# Editing a minibinder against a halobacterial output domain

The target was the Halobacterial output domain-containing protein from Salinadaptatus halalkaliphilus.

Target sequence: MSDPTESQSHTTTRPISERVIRAVASHEGRDPLDLEPPLYDAINPESLDALFKQDTVDGRLTFEWQGYRIDVTADGSVDLTKR

Starting binder: SKKLEEIKKKYEEIEKALRELRDAIKGNPDLVDRAASAYQRVVGYKRKAKDFDGAEELIKKIEELAKELPPDNPEAKRLMKRLRKLAKELKKLQ

Every structure and every effect on binding described here came from computational prediction, not from measurement.

## 1. Y45K

The prediction for Y45K was a worse binder than the starting design. On the binder's second helix, Y45 had rested against target Y40 and E46 and hydrogen-bonded to E46. Lysine kept contact with Y40, even adding a hydrogen bond, but left E46 despite its complementary charge. That suggested the tyrosine supplied something a flexible cation could not.

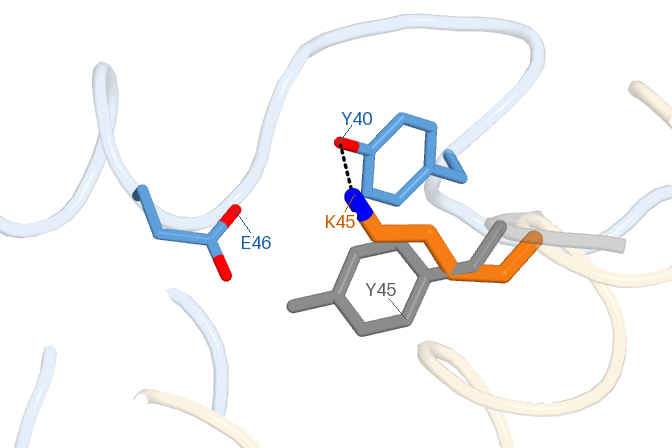
Y45K beside target Y40 and E46, with the old side chain gray, the new one orange and target residues blue. Each close-up shows one of several predicted models, with close polar atoms joined by dashes; the description keeps to bonds found in a majority of the models.

## 2. D33N, R34A, Y39K

Here is what D33N, R34A and Y39K did together: they left predicted affinity about the same. All lay on the second helix. Binder N33 still touched target R22 but lost the salt bridges to R14 and R22, and A34 gave up the bridge to target E18. Binder K39 traded packing on target L33 for a hydrogen bond to its backbone and a salt bridge with E36. Gains and losses may have cancelled, and the starting design stayed.

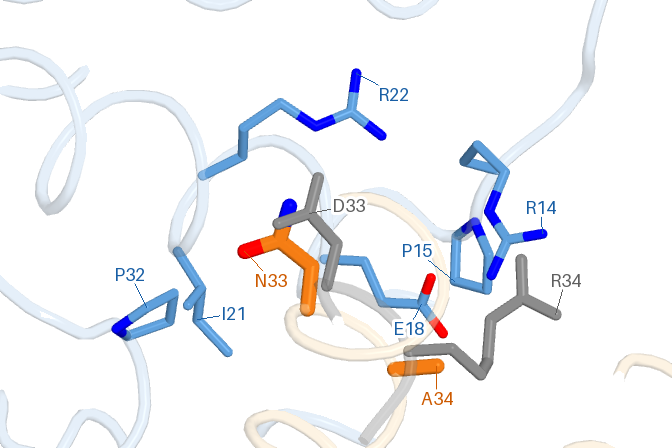
D33N and R34A near target R14, E18, R22 and P32.

## 3. R41Q, G54N

Following R41Q and G54N, predicted binding was enhanced, and this variant became the best design so far. The contacts did not explain it. Binder R41, on the second helix, had hydrogen-bonded to target S17, lain against P45 and formed salt bridges with E46 and D49, whereas glutamine held on to none of them. Binder position 54, in a loop, had no lasting contact before or after. Neither edit could be credited alone.

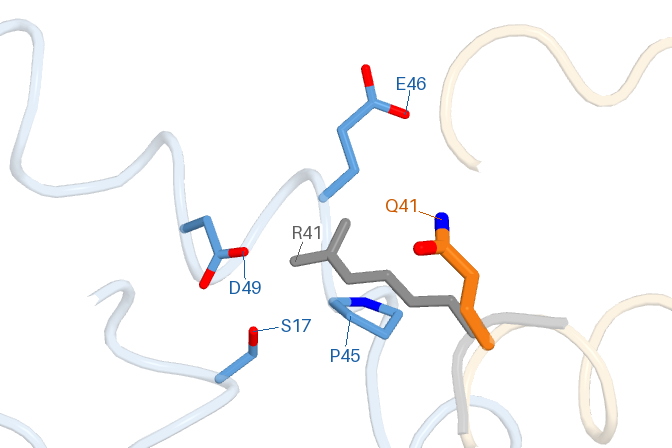
R41Q facing target S17, P45, E46 and D49.

## 4. D33E, Y45E, K48L

The thing to know about D33E, Y45E and K48L is that they greatly weakened the predicted interaction. Binder D33 had paired with target R14 and R22, while Y45 and K48 had leaned on target Y40. The variant could not be placed reliably, so its contacts were unknown. A new acid near target E46 was one plausible liability.

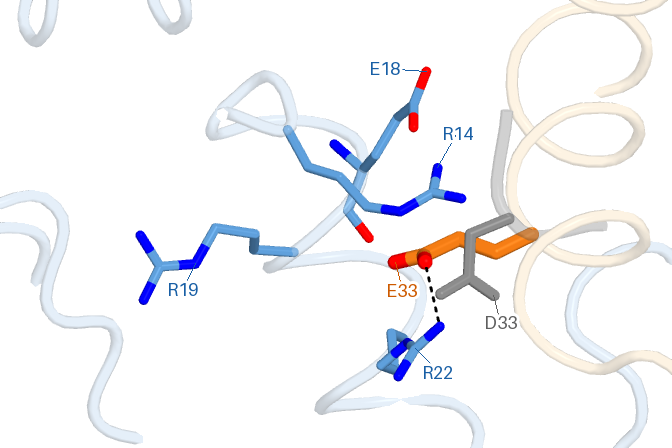
D33E with target R14, E18 and R22.

## 5. Y45H, R47M

Set against the best design so far, the Y45H and R47M variant was far inferior in predicted binding. The smaller histidine ring only grazed target Y40 and E46. Methionine, also on the second helix, preserved the arginine's packing on target P38 but could not replace its salt bridge to D41. Either loss might have mattered.

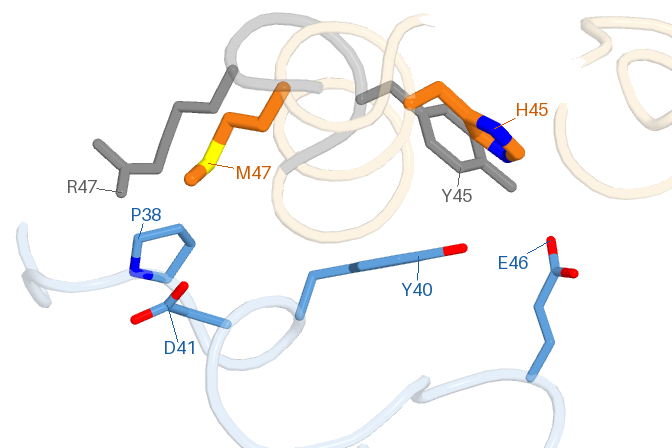
R47M and Y45H near target P38, Y40, D41 and E46.

## 6. R19E, G44A, K48E

For R19E, G44A and K48E, the prediction was a much worse binder. On the first helix, binder R19 had covered target L33 and paired with D34; glutamate lost the pairing and hardly reached L33. On the second, A44 gained contact with target Y40 while E48 lost it. Two charge reversals toward negative probably suited this acidic surface poorly.

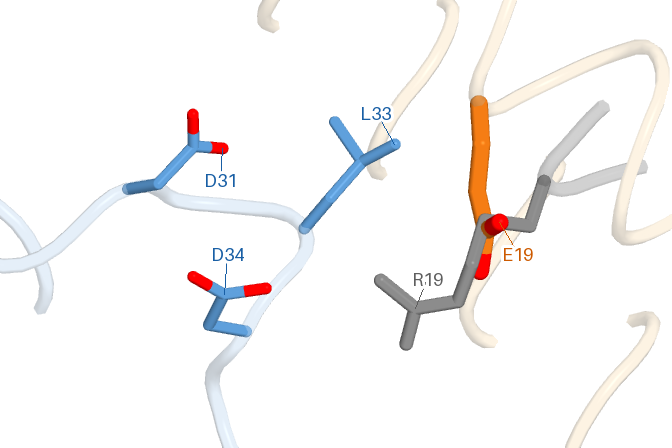
R19E beside target D31, L33 and D34.

## 7. R22E, V32A, F52Y

Together, R22E, V32A and F52Y lowered predicted affinity sharply. Binder R22, on the first helix, had formed a salt bridge with target D31. Glutamate still lay against target L33 but now set like charges side by side. Binder V32 had been marginal to the interface, and loop position 52 had no stable contact with either ring, so the charge reversal was the likeliest cause.

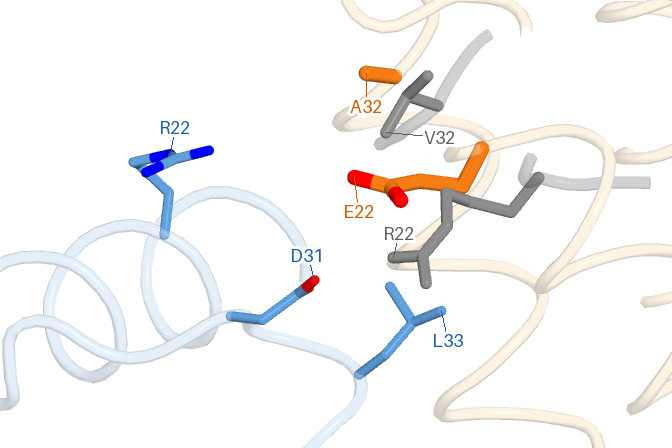
R22E and V32A with target R22, D31 and L33.

## 8. S37I, Y39W, E57S

After S37I, Y39W and E57S, modelled binding was greatly reduced. Yet each edit looked reasonable locally. Binder I37 added target S17 to the serine's contact with E18, and W39 reached target E36 as well as L33. On the third helix, S57 replaced a like-charge approach to target E46 with a hydrogen bond. The contacts offered no clear explanation for the drop.

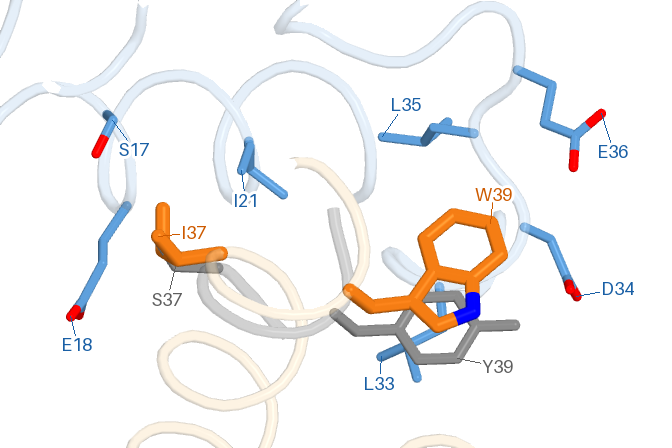
S37I and Y39W near target S17, E18, L33 and E36.

## 9. R34K, Q41R, F52E

What stood out about R34K, Q41R and F52E was that they strengthened the predicted interaction, and all were carried forward. Binder K34 kept the salt bridge to target E18. The restored R41 again lay on target P45 and paired with E46 and D49, and loop residue E52 hydrogen-bonded to target Y40, which phenylalanine could not do. Binder K61 also bridged to target E46. Since an earlier gain had come with the removal of R41, its return could not simply take the credit.

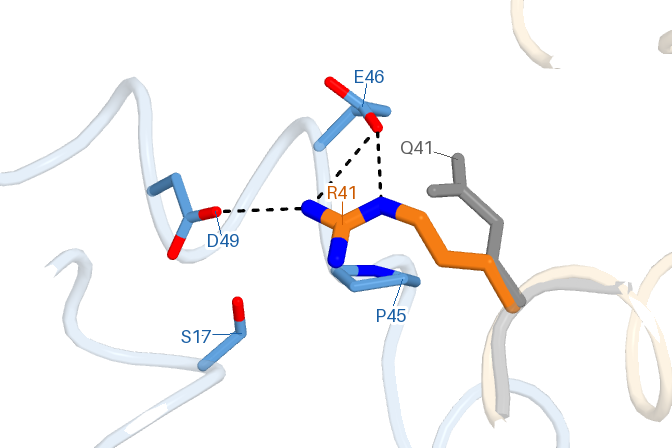
Q41R facing target S17, P45, E46 and D49.

## 10. Y45F, R47I

Compared with the best design so far, the Y45F and R47I variant was predicted to bind far less well. Phenylalanine, lacking only the hydroxyl, lost the tyrosine's contact with target Y40. Isoleucine touched Y40 instead, abandoning the arginine's contacts with target P38 and D41. The binder shifted, and its Q40 lost hydrogen bonds to the backbone of target P32 and L35. Purely hydrophobic replacements seemed inadequate here.

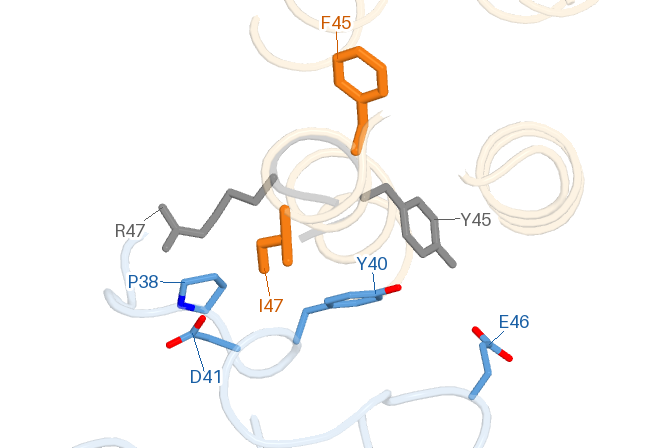
R47I and Y45F near target P38, Y40, D41 and E46.

## 11. D33G, Y45A, E52Y

The forecast for D33G, Y45A and E52Y was a much poorer binder. Glycine removed the salt bridges to target R14 and R22, and may also have loosened the second helix. Binder A45 and Y52 both let go of target Y40. The binder again moved, losing the same backbone hydrogen bonds from its Q40.

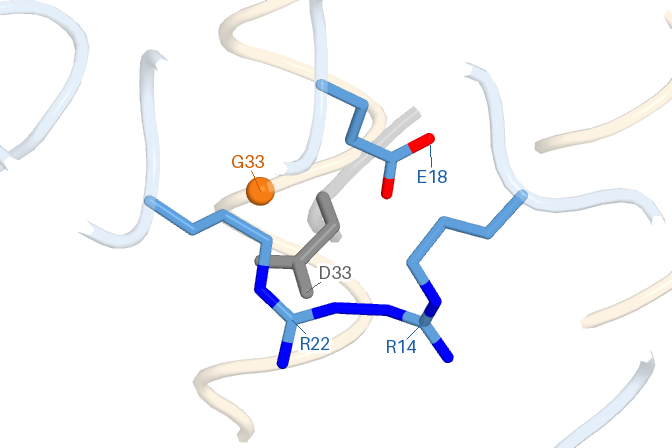
D33G with target R14, E18 and R22.

## 12. D33F, Y39D

Here is what D33F and Y39D did: they cut predicted affinity severely. Binder F33 exchanged the salt bridges for broad packing across target E18, I21, R22, A25 and P32. Binder D39 still touched target L33, but put a charge where a ring had met that leucine. Binder Q40 lost its backbone bonds to target P32 and L35. The extra hydrophobic contact evidently did not offset these changes.

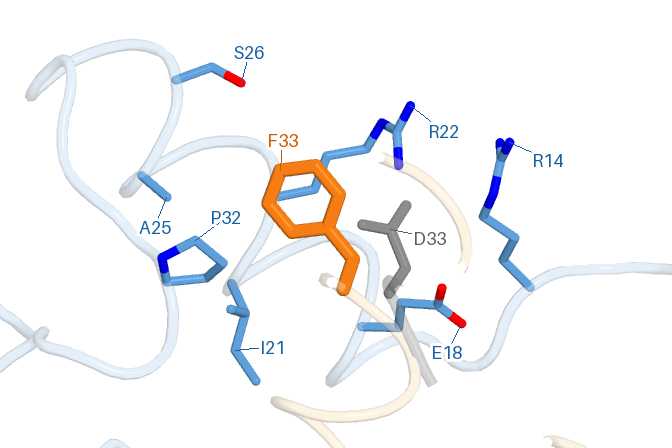
D33F among target E18, I21, R22, A25 and P32.

## 13. R22E, S37A, K61A

Following R22E, S37A and K61A, predicted binding fell steeply. Binder E22 again confronted target D31 with a like charge. Position 37 only brushed the target as serine or alanine, while A61, on the third helix, lost the salt bridge to target E46. Both charge edits removed a partner for a target acid, and both may have contributed.

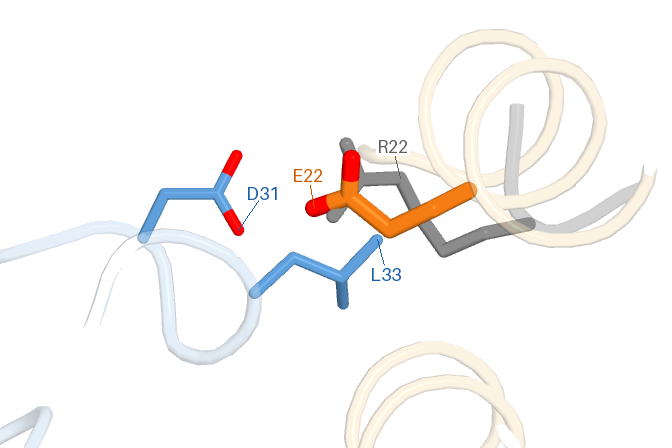
R22E beside target D31 and L33.

## 14. R22E, R47A

The point about R22E and R47A is that they greatly weakened the modelled interaction. Binder E22 once more sat close to target D31, and A47 was too short to reach target P38 or D41. A new hydrogen bond from binder Y45 to target E46 did not rescue the variant, which had lost arginine anchors on separate helices.

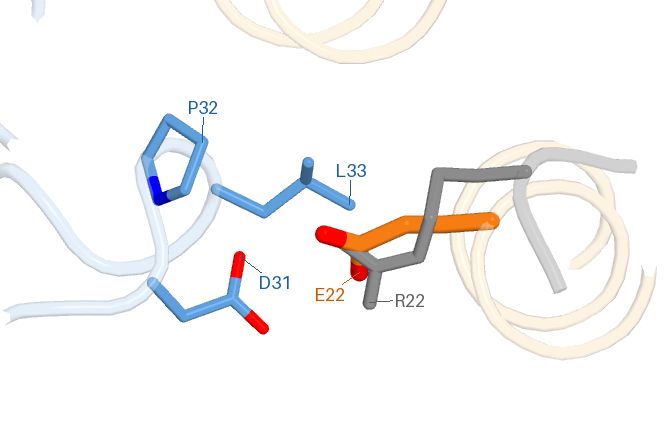
R22E with target D31, P32 and L33.

## 15. S37K, R41A, Y45K

Set beside the best design so far, the S37K, R41A and Y45K variant was inferior in predicted binding. Binder K37 reached much further than serine, hydrogen-bonding to target S17, packing on E18 and I21, and pairing with E18 and D49. However, A41 surrendered target P45, E46 and D49, and K45 scarcely met target Y40. Y45K had already been unfavorable alone, so any benefit from K37 may have been masked.

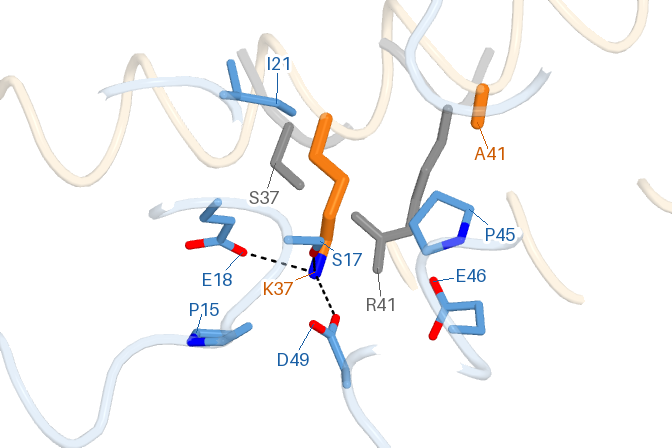
S37K and R41A near target S17, E18, I21, P45, E46 and D49.

## 16. R41Y

For R41Y, the prediction was a better binder, and it became the best design so far. Tyrosine gave up the arginine's salt bridges but packed on target P45 and E46 and hydrogen-bonded to D49. A ring against proline, with a polar tip for the acid, seemed to suit this spot better than a charge. The binder also resettled: its R22 packed on target D31, its V32 met target P32 and its D30 paired with target R22, while its Q40 lost contact with target I21 and the P32 backbone. Some of the gain may have come from this shift.

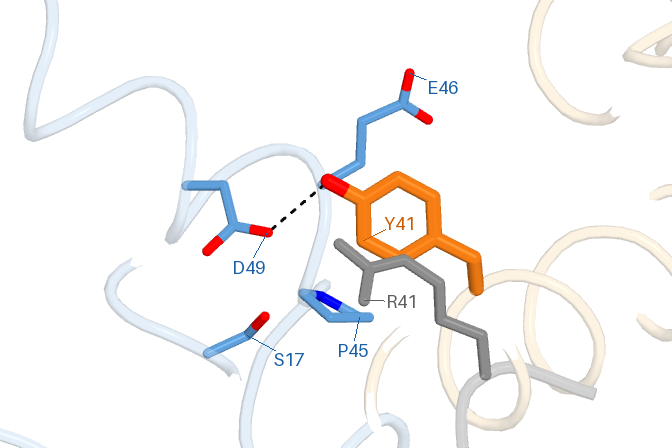
R41Y facing target S17, P45, E46 and D49.

## 17. D33I, Y45L, A55Y

In combination, D33I, Y45L and A55Y lowered predicted affinity. Binder I33 lay against target E18, R22 and P32 but could form no salt bridges. Binder Y45 had by now been packing on and hydrogen-bonding to target E46; leucine lost that and only skimmed target Y40. Position 55, on the binder's third helix, made no steady contact either way. The lost polar interactions were the more likely cost.

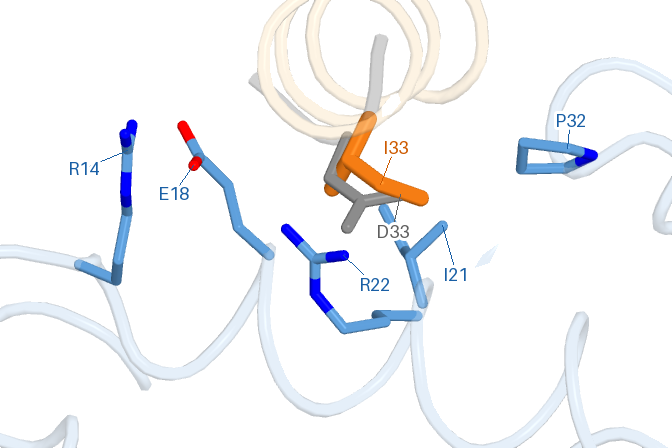
D33I near target R14, E18, R22 and P32.

## 18. R22I

Following R22I, predicted binding was greatly reduced. Binder R22 had packed on target D31 and L33 and formed salt bridges with D31 and D34. Isoleucine kept only L33, and binder A36 also lost target P32 and L33. This lone edit introduced no repulsion, which suggested that the arginine's charge and reach were valuable in themselves.

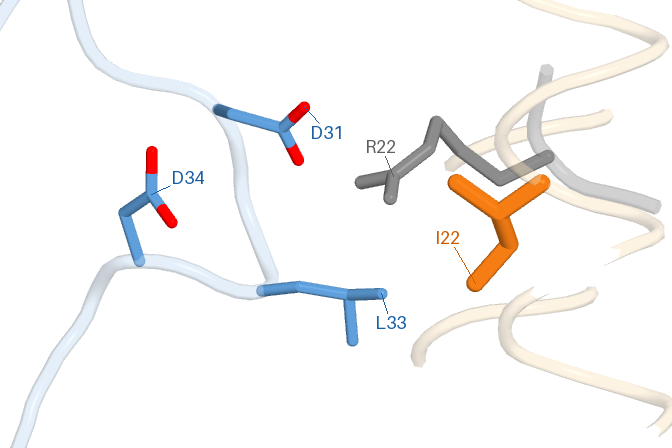
R22I beside target D31, L33 and D34.

## The best design and what the target wants

The best design overall was variant 16, which carried R34K, R41Y, F52E and G54N and was predicted to bind far better than the start, with a confidently modelled interface.

Final binder: SKKLEEIKKKYEEIEKALRELRDAIKGNPDLVDKAASAYQYVVGYKRKAKDEDNAEELIKKIEELAKELPPDNPEAKRLMKRLRKLAKELKKLQ

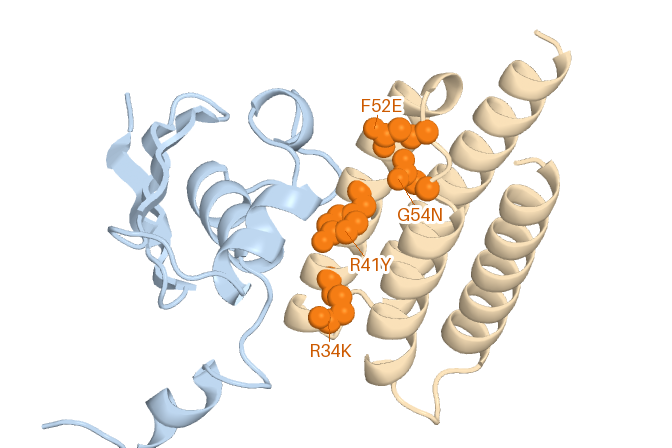
The final complex, with the target pale blue, the binder pale orange and the side chains that differ from the start as orange spheres.

The predictions favored a binder that laid its second helix across the target and supported it with arginine at position 22 of the first, which covered target L33 and paired with D31 and D34. They favored tyrosine at binder position 41, against target P45, E46 and D49, and at 45, near target Y40 and E46. Lone edits supported these three choices. Arginine at 47, paired with target D41, also looked important, although it was only ever replaced alongside other edits.

In the final model, binder D30 and D33 answered target R14 and R22, and binder K34 answered target E18, although a variant lacking the charges at 33 and 34 had fared about as well as the start. Between the charged contacts, binder V32, A36, Y39 and V43 covered target I21, P32, L33 and P38, while binder Q40, never edited, hydrogen-bonded to the backbone of target L39 and Y40.

The predictions argued against placing acids beside the target's acids, replacing binder R22, Y45 or R47, and trading D33 for glycine or a hydrophobic side chain. They favored matched charges and rings with polar tips, and added packing was no guarantee of a better design.